The target is a LysM peptidoglycan-binding domain-containing protein from Acinetobacter.

Target sequence: TLSQAVHNRTAKSSPKAVVAGKNTEKYTVKAGESLNAIASRAGISVRELAEMNALKANANLQRGQNIVIPKTVVEYKVKRGDTLIGLASKYGLETTLLAELNNLTPSTQLRIGDIIKVPNL

Starting binder: QDTFDFNSAKKKKQSLIRKLREARARIRRASKGGDEDEEEEAQEELQELVEELLRLIKKIKKAQAKAQQ

Structure prediction before any mutation:
């Protein structure tokens, strides 16, 4: 029994059985890769990755098999009042690092509607 | 009990930031020289470095939170 059901979160409306989340991407399994190794690299538990893909935590993966993993980076559309300093604080990054990730300087003024790269939280 | 090596992680973070800057310099040089294949390779490297760096930062933050419990 999965206790996560008590969170009452509404799943995204999707006809696909395995992909219900947002900010995920397709990953093609390489020869010899395990679910555990992929989960470790993605920063999540093997159980969580298995659940995302409707697999057992000890499932054997085949080379070329497609699974979903969380995106590391997502795009964020700048809104009124956003600054690099404020967004860096929101995402737990140093301002200089957020600027570096976007090929910007820490003093760059963001414009409403700009698309910047941020960590997927 | 797992023990996270913050010193090693800090060194890796600095190394990744340096590599990211080098990849961007590669992109600029390839773009000026009109070498589309080299530019594409460097863009792919940059994307991989960004993802690796953000994963490392996530691990560091997770370890920091655990150490403060």
């Amino acid at each position: 029994t999965l206790s996560q059901a008590v969170h009452n979160r509404t799943a995204k409306s999707s006809p696909k059985a395995v992909v219900a989340g947002k900010n995920t991407e397709k990953y093609t399994v390489k020869a010899g890769e395990s679910l555990n190794a992929i989960a470790s690299r993605a920063g999540i538990s093997v159980r969580e990755l298995a659940e995302m893909n409707a697999l057992k935590a000890n499932a054997n993966l085949q080379r070329g098999q497609n699974i979903v993993i969380p995106k590391t980076v997502v795009e964020y559309k700048v809104k009124r009042g956003d600054t690099l300093i404020g967004l860096a604080s929101k995402y737990g990054l140093e301002t200089t690092l957020l600027a570096e990730l976007n090929n910007l300087t820490p003093s760059t003024q963001l414009r409403i509607g700009d698309i910047i790269k941020v960590p997927n939280l | 009990q797992d023990t996270f090596d913050f010193n090693s992680a800090k060194k890796k973070k600095q190394s990744l930031i340096r590599k990211l800057r080098e990849a961007r310099a590669r992109i600029r040089r390839a773009s000026k020289g009109g070498d589309e294949d080299e530019e594409e390779e460097a863009q792919e490297e940059l994307q991989e470095l960004v993802e690796e760096l953000l994963r490392l930062i996530k691990k560091i933050k997770k370890a920091q939170a655990k150490a403060q419990q």

All structures and the effects of all sequence changes are computed predictions, not measurements.

The first step is p.Glu41Ala, at a position in the binder's second helix with no stable target contact. The variant scores level with the starting design, which remains the current lead. Alanine finds no partner either, and the binder's Arg55 loses a hydrogen bond to the target's Arg41 backbone at no apparent cost.

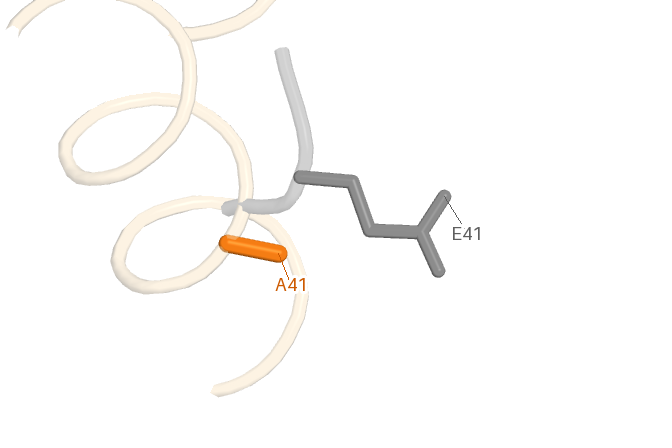
The p.Glu41Ala site, with no target residue near enough to draw; close-ups show the old side chain in gray, the new one in orange and target residues in blue. In every panel, a dashed line is a polar contact in that particular model; the text goes by what most predictions agree on, which may be fewer bonds.

Step 2 combines p.Ile17Glu and p.Arg24Asp in the first helix. Ile17 has no steady partner, but Arg24 forms a salt bridge with the target's Glu100, hydrogen-bonds to its backbone and rests against Asn103. The result is a predicted loss, and the binder can no longer be placed reliably. Aspartate may repel Glu100, although the two substitutions cannot be separated.

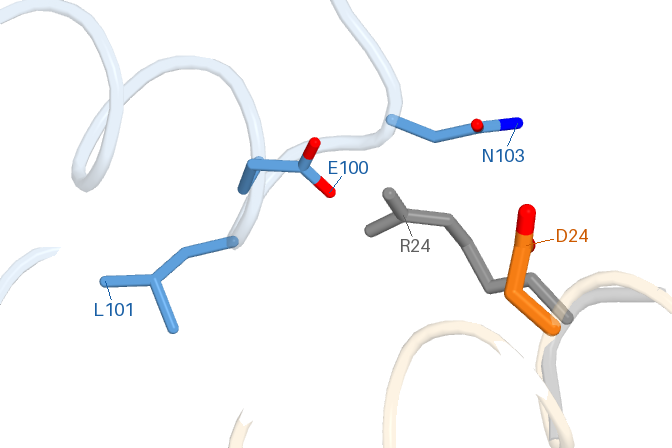
p.Arg24Asp overlaid on the earlier pose, beside target Glu100, Leu101 and Asn103.

Step 3 pairs p.Lys13His with p.Arg24Asn, replacing the binder's salt-bridge partners for target Glu94 and Glu100, respectively. It scores below the current lead, again with an uncertain placement. Both new residues are largely neutral, so lost charge pairing is a plausible cause.

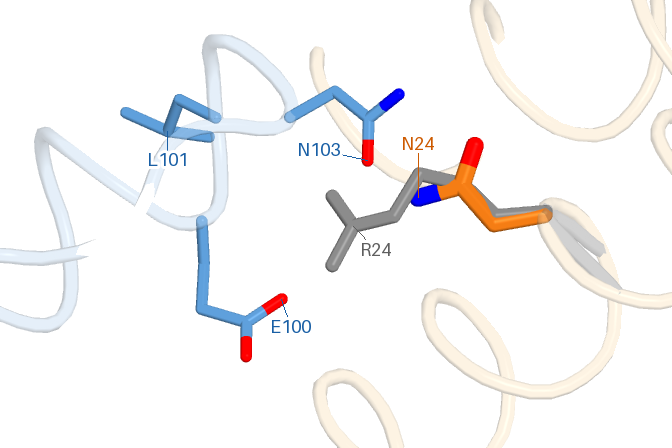
p.Arg24Asn overlaid on the earlier pose, near target Glu100, Leu101 and Asn103.

In step 4, p.Arg24Ser alone replaces the arginine that holds the target's Glu100. This too is a predicted loss with no dependable pose. Removing Arg24 is therefore enough to unsettle the starting design, probably because serine has neither its reach nor its charge.

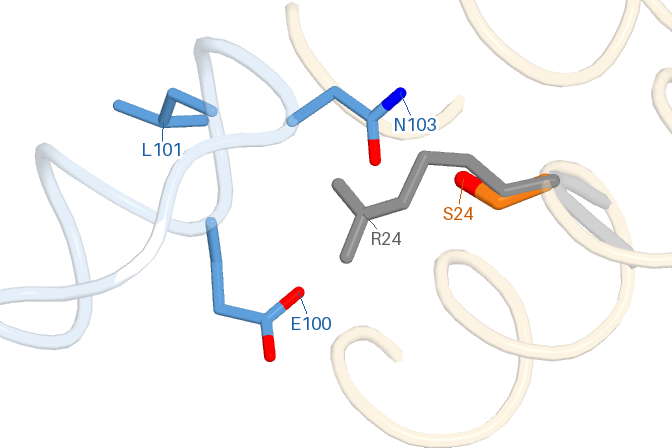
p.Arg24Ser overlaid on the earlier pose, with target Glu100, Leu101 and Asn103.

Step 5 brings p.Leu20Phe in the first helix and p.Lys58Arg in the second. Leu20 only grazes the target's Glu100, and Lys58 only brushes its Gly43. The pair scores above the starting design and becomes the current lead. The binder shifts, giving up the Lys13 salt bridge, and Phe20 lies against target Leu97 and Glu100. Arg58 hydrogen-bonds to the backbone of target Ala42, Lys71 and Asn120 while contacting Gly43, Pro70 and Leu121. A broader ring and a guanidinium able to bridge several loops could each contribute.

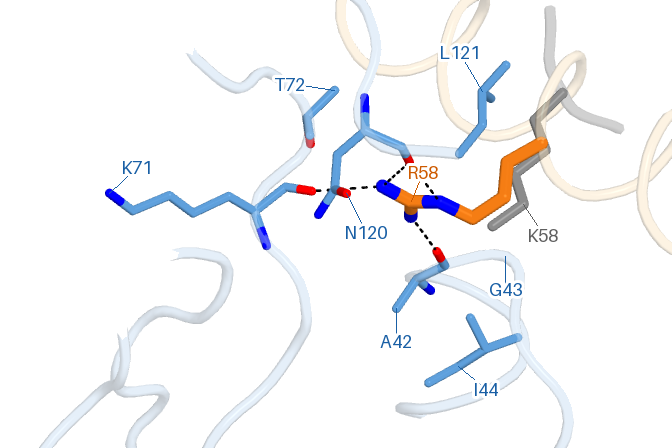
p.Lys58Arg among target Ala42, Gly43, Lys71, Asn120 and Leu121.

Next come p.Val50Ile and p.Lys61Arg in the second helix, where Val50 touches the target's Leu97 and Lys61 its Leu121. A predicted gain follows, and both are carried forward. Ile50 extends to target Glu100, Arg61 adds a hydrogen bond to the target's Lys90 backbone, and the binder's Leu54 meets target Leu93. Fuller packing, the new bond or both may be responsible.

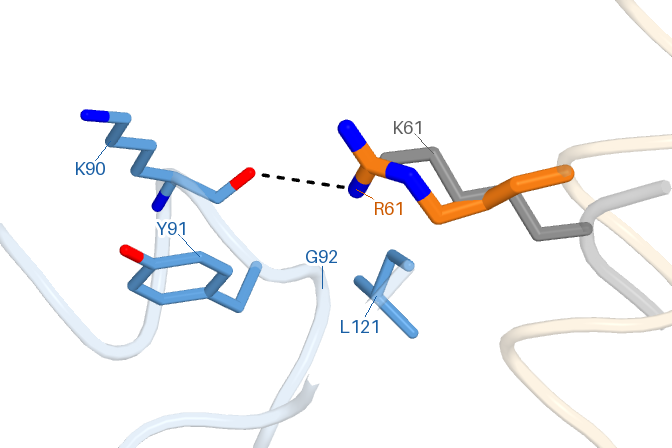
p.Lys61Arg beside target Lys90, Tyr91, Gly92 and Leu121.

Step 7, p.Gln47Met, changes a second-helix residue that has no consistent target contact. It scores above the current lead and takes its place. Met47 reaches the target's Leu101 and the binder's Leu46 meets target Glu100, though binder Lys13 loses a hydrogen bond to the target's Gly92 backbone. The flexible, nonpolar methionine probably covers the leucine better than glutamine does.

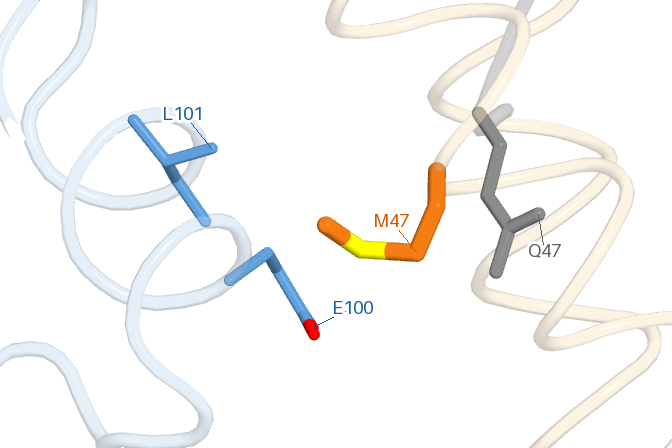
p.Gln47Met next to target Glu100 and Leu101.

With p.Arg58Gln, step 8 replaces the residue bonded to the backbone of target Ala42, Lys71 and Asn120. The predicted loss is large, so arginine stays. Gln58 keeps only the Asn120 bond, and the binder's Met47 comes away from target Leu101. A shorter, neutral amide seems unable to tie these loops together.

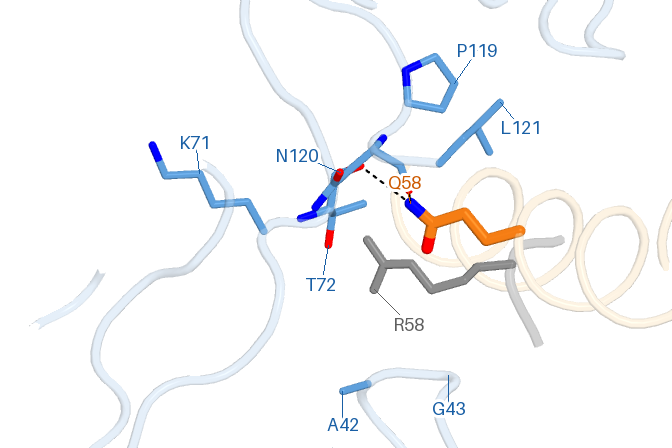
p.Arg58Gln with target Ala42, Gly43, Lys71 and Asn120.

Step 9 makes p.Arg24Lys, p.Glu44Lys and p.Lys59Arg. Arg24 pairs with the target's Glu100 and touches Thr96, the binder's Glu44 has no stable partner, and Lys59 hydrogen-bonds to target Ser40 and touches Gly43. The variant scores about the same, and the current lead stands. Lys24 keeps the salt bridge, Lys44 stays unengaged, and Arg59 trades Ser40 for a backbone-to-backbone bond with target Gly43 and contact with Ile44. Given the earlier losses at position 24, a long, positive side chain seems to be what matters there.

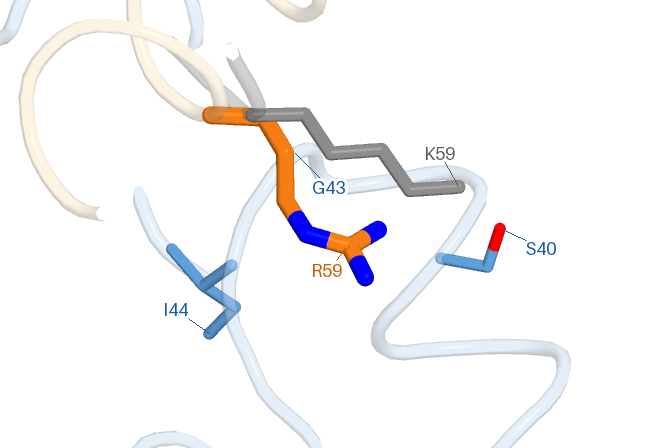
p.Lys59Arg beside target Ser40, Gly43 and Ile44.

Step 10 is p.Leu53Val, shortening a second-helix side chain that rests on the target's Leu97. This gives a predicted gain and a new current lead. Valine touches the same leucine, so the contacts do not explain the improvement.

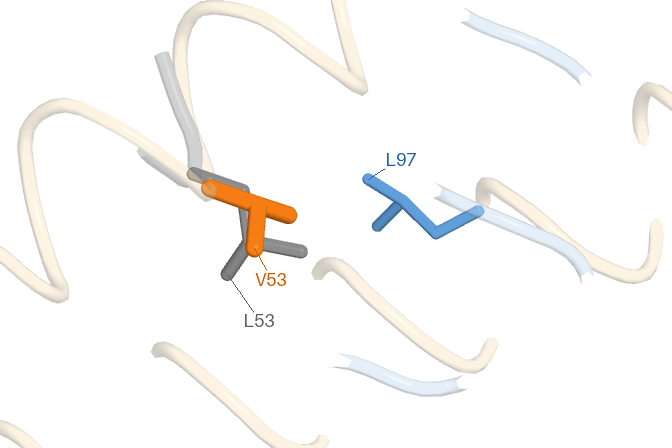
p.Leu53Val facing target Leu97.

In step 11, p.Leu54Phe accompanies p.Arg58Gly. Leu54 sits against the target's Thr72, Leu93 and Pro119, and Arg58 holds the neighboring loops by their backbone. The pair scores far below the current lead and is dropped. The binder shifts, with Phe54 now against target Val73, Leu101, Lys117, Val118 and Pro119, and Gly58 making no stable contact. Step 8 suggests that losing arginine could account for this, so phenylalanine's own effect is unknown.

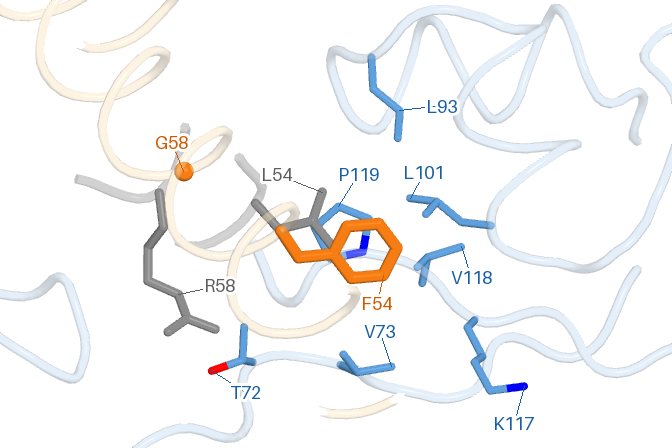
p.Leu54Phe and p.Arg58Gly, with target Thr72, Val73, Leu101, Lys117 and Pro119.

Step 12 introduces p.Ser15Ala, p.Leu54Ile and p.Lys62Arg. Ser15, in the first helix, has no steady target contact, and Leu54 touches target Thr72, Leu93 and Pro119. Lys62 lies on the target's Ile44 and pairs with its Glu48. The combination is a predicted gain and becomes the current lead. Ala15 remains unengaged and Arg62 keeps the lysine's partners. Ile54 retains Thr72 and Pro119, while the binder's Ile57 picks up target Leu93. This repacking may help, as may alanine's preference for helices, but no substitution is tested alone.

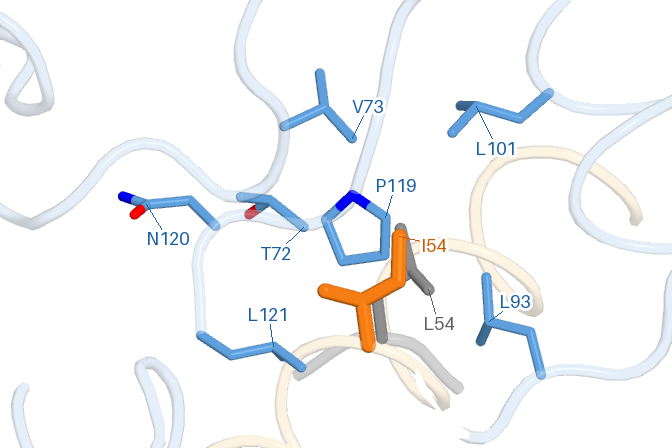
p.Leu54Ile among target Thr72, Leu93, Leu101 and Pro119.

Step 13 tries p.Phe20Leu, p.Ile54Val and p.Arg62Met. On the target, Phe20 covers Thr96, Leu97 and Glu100, Ile54 touches Thr72 and Pro119, and Arg62 engages Ile44 and Glu48. A large predicted loss leaves the current lead in place. Leu20 reaches only Glu100, Val54 keeps the same partners, and Met62 holds Ile44 without the salt bridge. The binder's Arg21 also loses its pairing with target Glu94. Thinner packing and lost charge pairs probably share the blame.

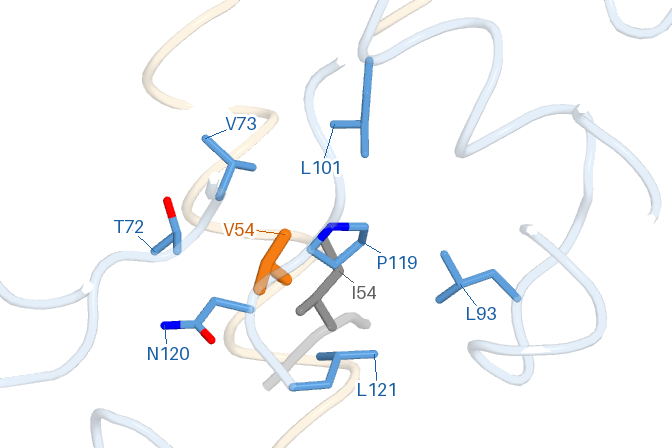
p.Ile54Val with target Thr72, Leu93, Leu101 and Pro119.

Step 14 combines p.Glu51Asn, p.Lys59Asn and p.Arg61Ala along the second helix. Glu51 touches the target's Thr72, Lys59 bonds to its Ser40, and Arg61 bonds to the backbone of target Lys90 and Tyr91 while lying against Leu121. The variant scores below the current lead and is set aside. Asn51 still meets Thr72, Asn59 touches Gly43 but misses Ser40, and Ala61 has no steady partner. The lost hydrogen bonds are a likely cause, though their shares are unresolved.

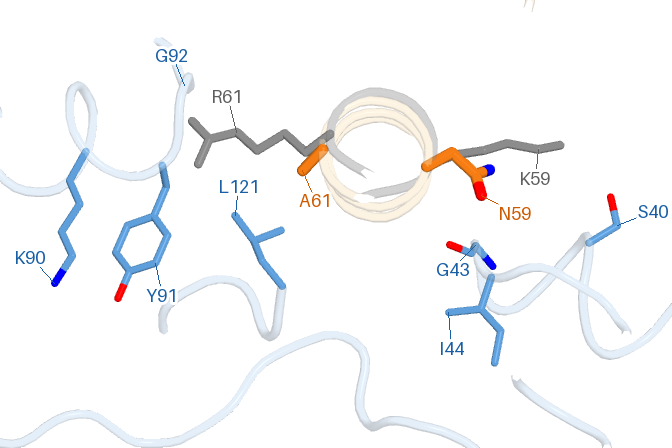
p.Arg61Ala and p.Lys59Asn, with target Ser40, Gly43, Lys90, Tyr91 and Leu121.

In step 15, p.Arg55Asp replaces a residue that bonds to the target's Arg41 backbone and rests on Ala42. The change is a predicted loss and is not kept. Asp55 bonds to target Thr72 instead, while the binder's Arg58 loses contact with target Pro70 and Leu121. The short, acidic side chain may leave this stretch of helix less well seated.

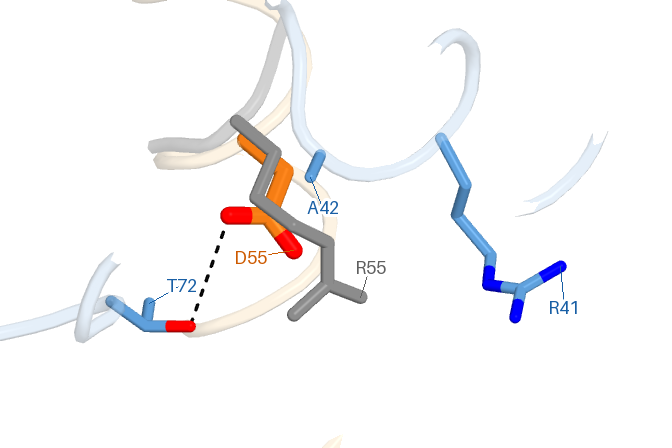
p.Arg55Asp near target Arg41, Ala42 and Thr72.

Step 16, p.Arg55Gly, removes that same side chain from the target's Arg41 and Ala42. It also scores below the current lead, which is retained. Gly55 only skims the loop, and Arg58 again comes off target Pro70. Since both an acid and glycine fare worse, the missing arginine is a likelier explanation than negative charge alone, although both replacements also suit a helix less well.

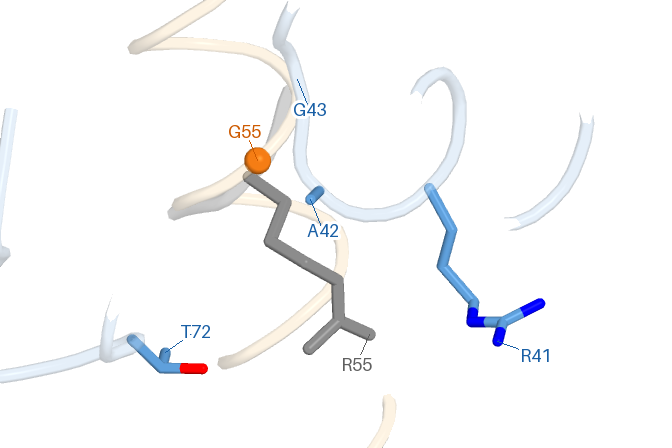
p.Arg55Gly with target Arg41, Ala42, Gly43 and Thr72.

The best design is the one from step 12, which scores far above the start and has a confidently predicted interface. It carries p.Ser15Ala, p.Leu20Phe, p.Gln47Met, p.Val50Ile, p.Leu53Val, p.Leu54Ile, p.Lys58Arg, p.Lys61Arg and p.Lys62Arg.

Final binder: QDTFDFNSAKKKKQALIRKFREARARIRRASKGGDEDEEEEAQEELMELIEEVIRLIRKIRRAQAKAQQ

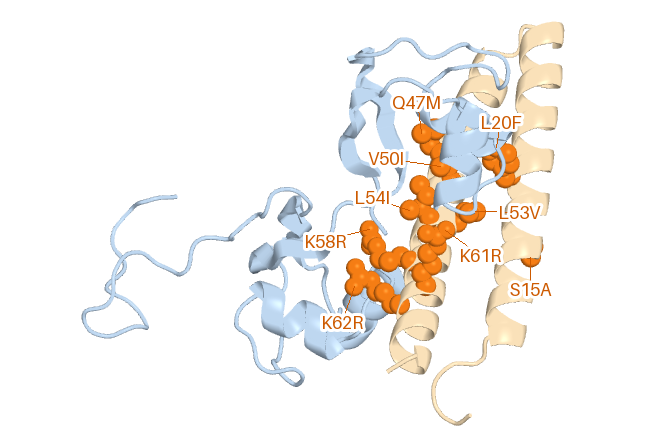
The final complex, with the target in pale blue, the binder in pale orange and side chains that differ from the start as orange spheres.

Against this target, the predictions favor a nonpolar center flanked by long, basic side chains. The binder's Phe20, Ile50 and Val53 cover target Leu97, while Ile54 and Ile57 meet target Thr72, Pro119, Leu93 and Leu121. Bigger is not always better, as valine outscores leucine at 53. Methionine is preferred to glutamine at 47, although its contact with target Leu101 does not persist in the final model.

Around that center, the clearest preferences are arginine at binder position 58 to bridge the target's loop backbones, arginine at 55 beside it, and arginine or lysine at 24 for target Glu100. Support is less direct for the binder's Arg61 at the target's Lys90 and Tyr91 backbone, and for a basic residue at 62 facing target Glu48. The predictions argue against short, neutral or acidic replacements at 24, 55 and 58, and against trimming several contact residues at once.